Tuning a minibinder against a NUDIX hydrolase

The target, a NUDIX hydrolase sequence from Alphaproteobacteria: MQVARQIAALPFRHEDDGTVRVLLVTSREAKRWIIPKGWPWPGCDDWLGAAHEAREEAGIIGRMAPTALGSFVYEKRRSTSIIPVRVTVYLLEVTDMLDDWPEKHERQRAWFTPAEAAQAVDVPGLKAMLQSVADLARSARL

The starting binder, 69 residues long: MVFLEVPIFRAKNGKDDVIVTQAAPDSEERAKDGRIMWVVYLFKNESRTFTKKVFPTKKEAMKYAKTLL

Co-folded model of the target and the binder:
Amino acid sequence: MQVARQIAALPFRHEDDGTVRVLLVTSREAKRWIIPKGWPWPGCDDWLGAAHEAREEAGIIGRMAPTALGSFVYEKRRSTSIIPVRVTVYLLEVTDMLDDWPEKHERQRAWFTPAEAAQAVDVPGLKAMLQSVADLARSARL
Amino acid sequence: MVFLEVPIFRAKNGKDDVIVTQAAPDSEERAKDGRIMWVVYLFKNESRTFTKKVFPTKKEAMKYAKTLL
Repeated sequence: MQVARQIAALPFRHEDDGTVRVLLVTSREAKRWIIPKGWPWPGCDDWLGAAHEAREEAGIIGRMAPTALGSFVYEKRRSTSIIPVRVTVYLLEVTDMLDDWPEKHERQRAWFTPAEAAQAVDVPGLKAMLQSVADLARSARL
Repeated sequence: MVFLEVPIFRAKNGKDDVIVTQAAPDSEERAKDGRIMWVVYLFKNESRTFTKKVFPTKKEAMKYAKTLL
């Protein structure tokens, strides 16, 4: 069985109290909270492609970690099948938010604490990953 | 964890996403003598194609990027 692959940005910002917030977007059709993600760009490093998806889907820019945070798997429903998709995730420290961006009228974006974000998303692997960001922040590794 | 600045310039031309940044420290785009090189990235969303072009100066990279707009 083939496992499809996607790339994603996990956007965060530092708060004055030393904690972090993460940014989520809604999916276009089901309106579920997710992180910005899409298919790899041939010839492009995955972290650069993830930064592109963050600009397009969430209207955010910033500093990218070129080393992946990790990956998670979700099941993508097709009309007659379900396929597994592995998503490689890169941290993005947000430095600017755009007022206008390509998918502004198709998606919502919002800031969450890592705990709130883990509760808001559906995919178990993504829940775990969002909680790990809280641990990294508490350990001053961000 | 090491973070890299993604863009020093970004713009859209229709669906195309144009980015200018410094070449990453460990990339093959670096100059032989270690000088900072400049890279223009182009994401063409309709065709799903990605290209890059490397320049020795920020001025040249910006000039080229503007031709894509």

The site centered on a target helix bearing Trp47, Leu48, His52, Arg55 and Glu56. On one side lay a target strand running from Ile61 to Met64, and on the other a loop containing Trp41 and Cys44. The binder's first strand paired with that target strand through the backbones of its Leu4 and Val6, while the rest of its sheet covered the helix and loop.

All structures and binding outcomes here were computed, and none was checked by experiment. Each mutant was made from, and compared with, the best design so far, called the reference. Mutations always refer to the binder.

Under R10Y, the interface was predicted to become stronger. On the binder's first strand, tyrosine packed against target Arg55, Ile61 and Leu98, as arginine had. An aromatic ring can suit both an arginine and aliphatic neighbors, but the unchanged partners left the gain unexplained. This mutant became the reference.

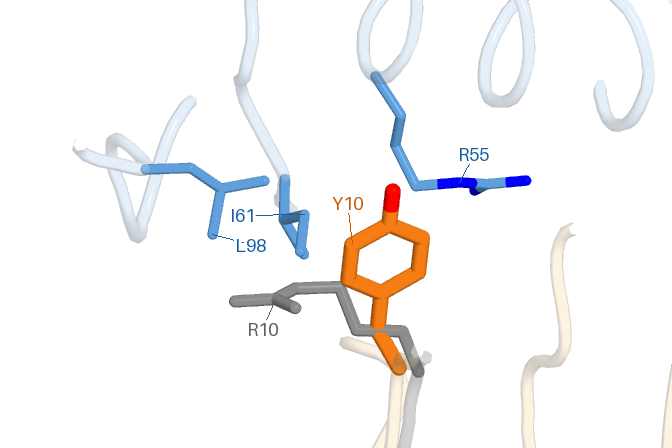
R10Y beside target Arg55, Ile61 and Leu98, with the old side chain gray, the new one orange and target residues blue. In every panel, a dashed line is a polar contact in that particular model; only those that persist from model to model count as bonds in the text.

F43L against the reference was a tie in predicted binding. On the third strand, leucine kept phenylalanine's contacts with target Trp41, Leu48 and His52, giving up Cys44. A smaller hydrophobic group apparently sufficed, even though binder Tyr10 also lost touch with Ile61 and Leu98. The reference stayed.

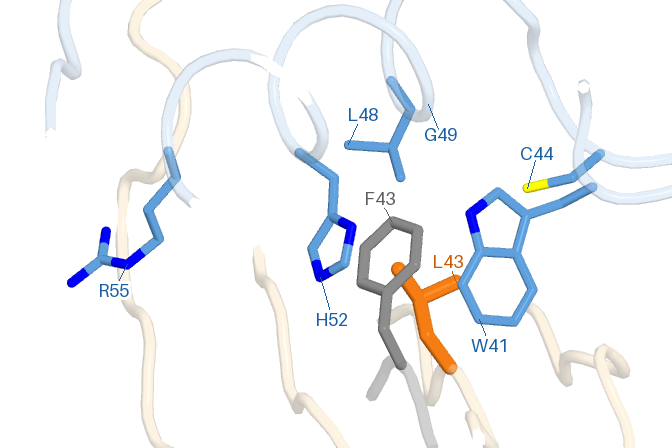
F43L with target Trp41, Cys44, Leu48 and His52.

After Y10Q, the binder showed a large loss in predicted affinity. Glutamine still lay against target Arg55 but no longer reached Ile61 or Leu98. A polar amide offers those residues little, yet the previous mutant had shed the same contacts at no cost, so they could hardly be the whole explanation.

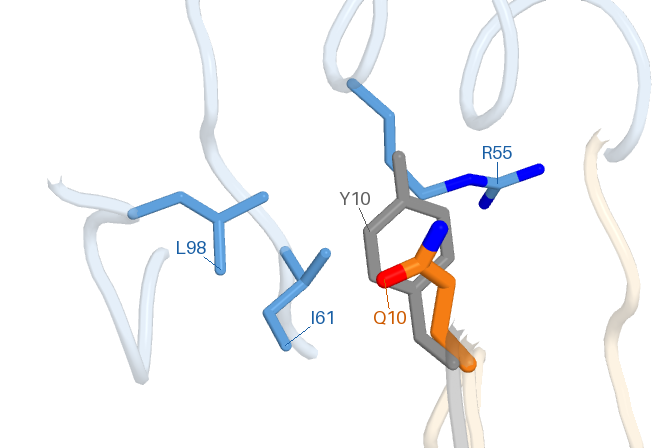
Y10Q with target Arg55, Ile61 and Leu98.

In the modelled complex, Y10I bound far less favorably than the reference. The short, branched isoleucine made no lasting contact with the target, and the salt bridge from binder Lys12 to target Glu56 disappeared. Hydrophobicity alone seemed insufficient at this position.

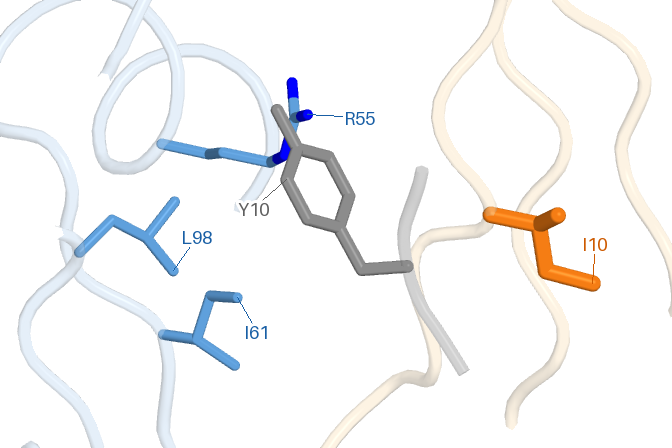
Y10I with target Arg55, Ile61 and Leu98.

With D17Y, the computed interface became weaker. Asp17, on the second strand, had hydrogen-bonded to target His52 and formed a salt bridge with Arg55, despite sitting near the negative Glu56. Tyrosine packed against His52 and Glu56 and hydrogen-bonded to Arg55 and Glu56, while binder Tyr10 lost its packing. The new bonds probably could not replace the charge pair.

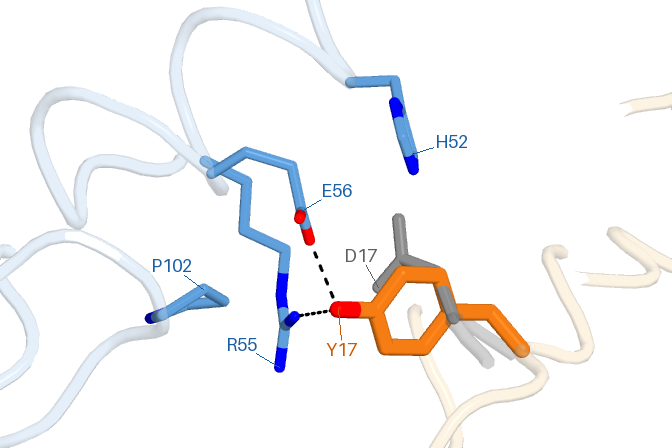
D17Y with target His52, Arg55 and Glu56.

Comparing L4R, F43M and K44Y together with the reference, the predicted advantage went to the reference by a wide margin. Arg4 kept the backbone bond to target Met64 but lost leucine's packing against Trp47. Met43 lost target Cys44 and Leu48, and position 44 only grazed Trp41 before and after. Thinner hydrophobic packing was a plausible cause, though no single mutation could be blamed.

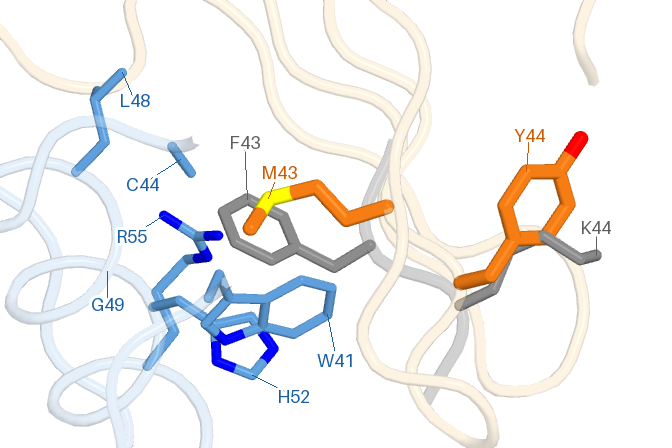
F43M and K44Y with target Trp41, Cys44, Leu48 and His52.

L4D, Y41W and K44P brought a steep drop in predicted affinity. No reliable bound arrangement emerged, so the new contacts were unknown. Aspartate would put a charge where Leu4 had met target Trp47 and Pro66, tryptophan would add bulk where Tyr41 had met Leu48, and proline could disrupt the third strand.

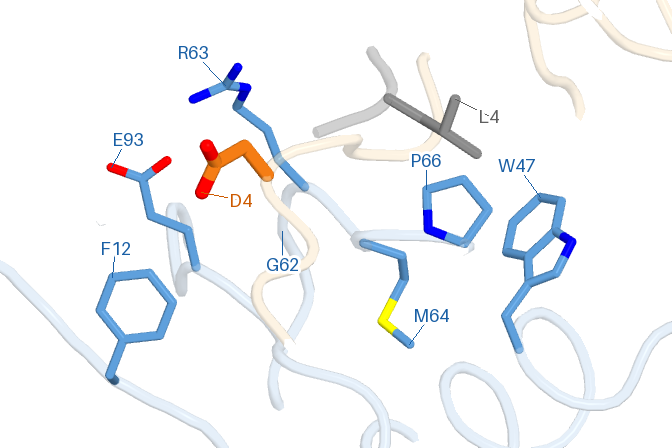
L4D laid onto the earlier design's pose, with target Trp47, Met64 and Pro66.

The mutant combining F3E, Y10L and D17P was modelled to bind much less favorably. Phe3 had nestled among target Phe12, Arg63, Met64, Ala65, Leu91 and Glu93, whereas glutamate merely brushed Arg63. Leu10 made no persistent contact, and Pro17 touched His52 without aspartate's polar bonds. The binder shifted and its Leu4 lost the backbone bond to Met64, suggesting that several anchors had loosened at once.

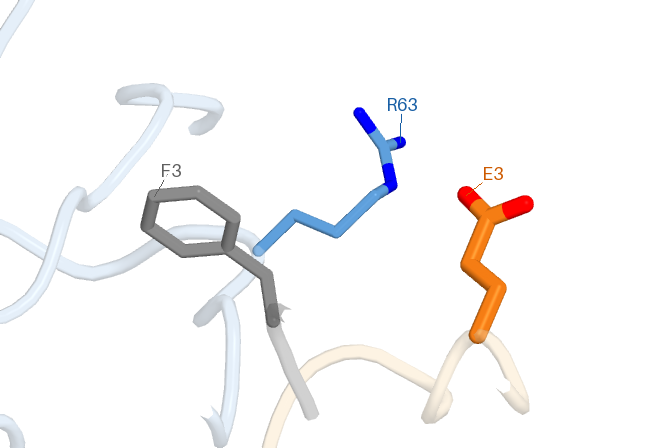
F3E with target Arg63, the old binder laid onto the new pose.

Under V2M, the predicted interface became neither stronger nor weaker. Both side chains at this loop position only skimmed target Met64, Ala65 and Pro66, so the extra length apparently found nothing to grip. Val2 was kept.

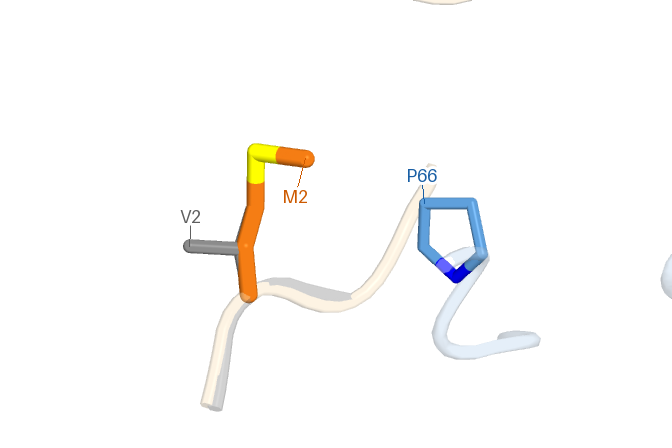
V2M beside target Pro66.

Set against the reference, K12Y, I19Y and N45S fell far behind in computed binding. Tyr12 gave up the salt bridge to target Glu56, and Ser45 lost asparagine's contacts with Trp41 and His52. Tyr19 traded packing on Arg55 for packing and a hydrogen bond with His52, while binder Asp17 lost its own bond to that histidine. The polar network along the helix may have suffered overall.

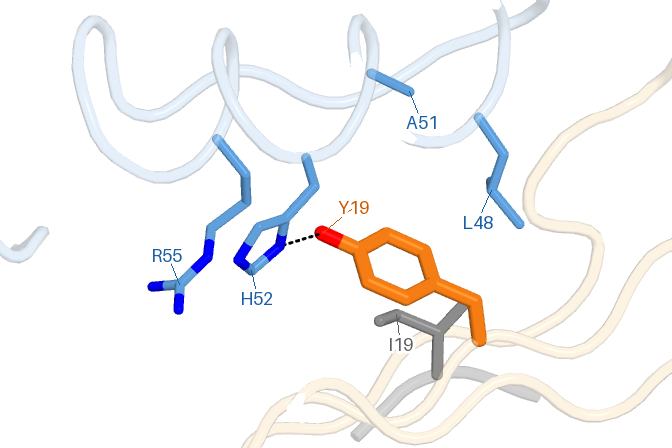
I19Y with target Leu48, Ala51, His52 and Arg55.

After I19A, predicted affinity fell sharply. Isoleucine on the second strand had packed against target Arg55, which alanine scarcely reached, and binder Phe43 lost contact with Leu48. This single mutation suggested that position 19 needed enough bulk to fill the space against the helix.

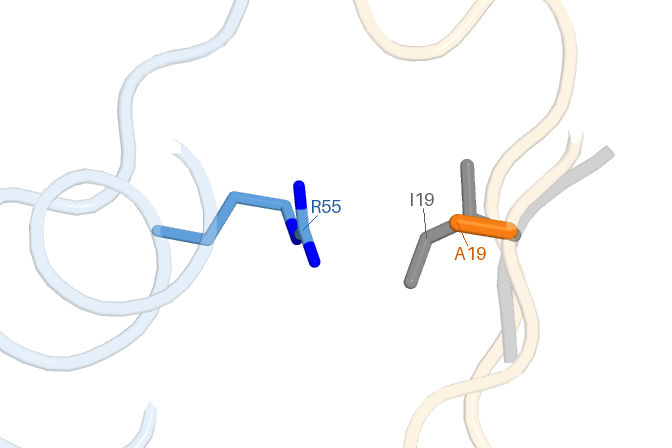
I19A beside target Arg55.

In the modelled complex, the V2Y, L4Y and I19Y mutant bound far less favorably. Tyr2 stayed peripheral, and Tyr4 preserved leucine's contacts with target Trp47, Pro66 and Met64. Tyr19 packed against Arg55 and hydrogen-bonded to it and to His52, and binder Asp17 again lost its His52 bond. That repetition hinted that Tyr19 competed with Asp17, although I19Y was never tested alone.

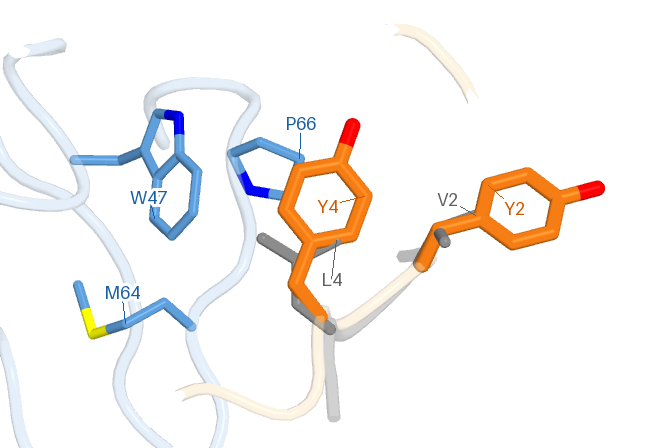
L4Y and V2Y with target Trp47, Met64 and Pro66.

With D17L, the interface was predicted to become much weaker, and the binder could not be placed with confidence. Leucine is close to aspartate in size, but its side chain can neither hydrogen-bond to target His52 nor pair with Arg55. As with D17Y, the missing carboxylate was the likely cause.

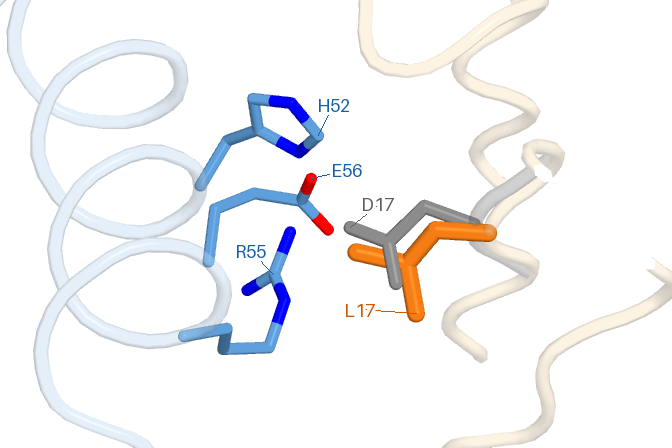
D17L laid onto the earlier design's pose, with target His52, Arg55 and Glu56.

Between the P7F, Y10K and D26G mutant and the reference, the predicted advantage went to the mutant. Phe7 only grazed target Ile61, where proline had packed. Lys10 gave up tyrosine's packing and sat near the like-charged Arg55, and loop position 26 remained out of contact. Elsewhere, binder Val6 gained a backbone bond to target Gly62 and packing on Met64, and binder Ile8 met Arg55, while Lys12 lost its salt bridge and Ile19 left Arg55.

The new side chains' own contacts did not explain the gain. Replacing proline may have let the first strand settle better against the target, but no mutation was isolated. All three were carried forward in the new reference.

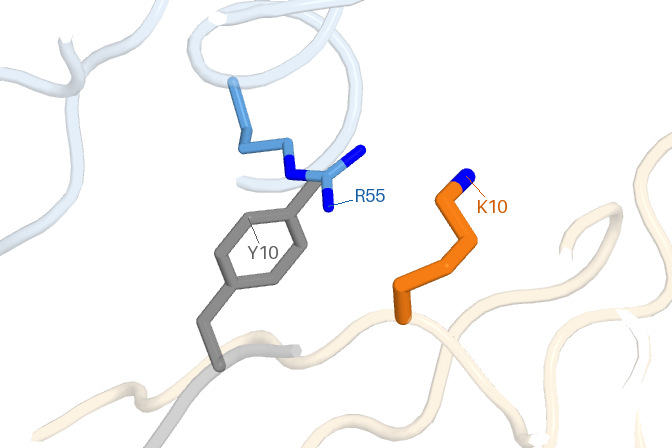
Y10K with target Arg55, the old binder laid onto the new pose.

I8Q, Q22V and F43W produced a large loss in predicted affinity relative to this reference. Gln8 kept target Arg55 and added Ile61, position 22 still hardly touched Trp47, and Trp43 added Gly49 to phenylalanine's partners. Binder Ile19 lost its packing on His52. The larger ring may have crowded the helix, but the mostly added contacts gave no clear explanation.

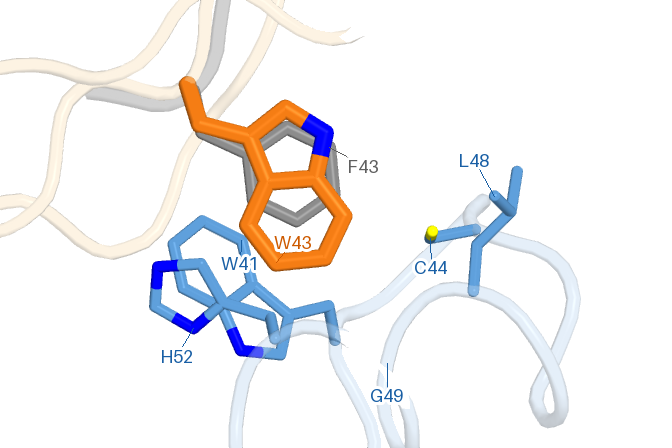
F43W with target Trp41, Cys44, Leu48, Gly49 and His52.

The F3V, Y41R and F43G mutant was computed to bind far less favorably. Val3 retained target Arg63, Met64 and Ala65 but fell short of Phe12, Leu91 and Glu93. Arg41 packed against Leu48 as tyrosine had, while Gly43 lost all of phenylalanine's contacts. Stripping hydrophobic bulk from two separate patches probably accounted for the drop.

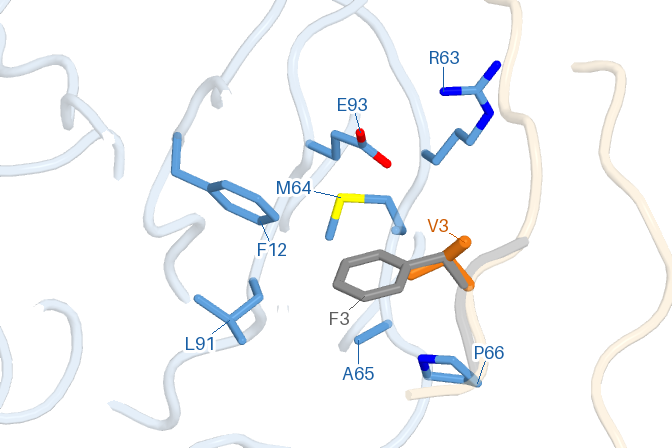
F3V with target Phe12, Arg63, Met64, Ala65, Leu91 and Glu93.

The best design overall differed from the start by P7F, R10K and D26G. Its interface was modelled with confidence, and its predicted binding was far better than the starting binder's.

The final sequence: MVFLEVFIFKAKNGKDDVIVTQAAPGSEERAKDGRIMWVVYLFKNESRTFTKKVFPTKKEAMKYAKTLL

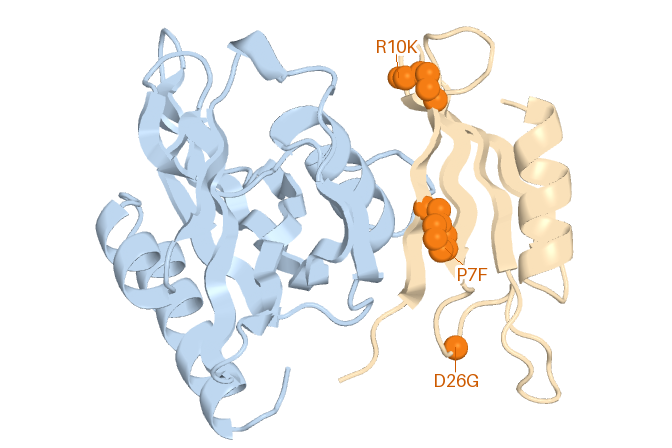
The final complex, with the target pale blue, the binder pale orange and side chains that differ from the start as orange spheres.

For this target, the predictions favored a first strand paired with target Gly62 and Met64, with hydrophobic anchors beside it: binder Phe3 near target Phe12 and Leu91, and binder Leu4 against Trp47 and Pro66. Those anchors were changed only in combinations, so their individual importance remained an inference. Along the helix, single mutations supported aspartate at binder position 17, facing His52 and Arg55, and isoleucine over alanine at 19. Phenylalanine or leucine served at 43, between target Trp41 and Leu48.

Position 10 followed no simple rule: tyrosine improved on arginine, glutamine and isoleucine fared much worse than tyrosine, and lysine appeared in the best design only alongside other mutations. The predictions argued against removing the carboxylate at 17, shrinking 19, or stripping or charging the hydrophobic anchors, and extra contacts alone did not ensure better predicted binding.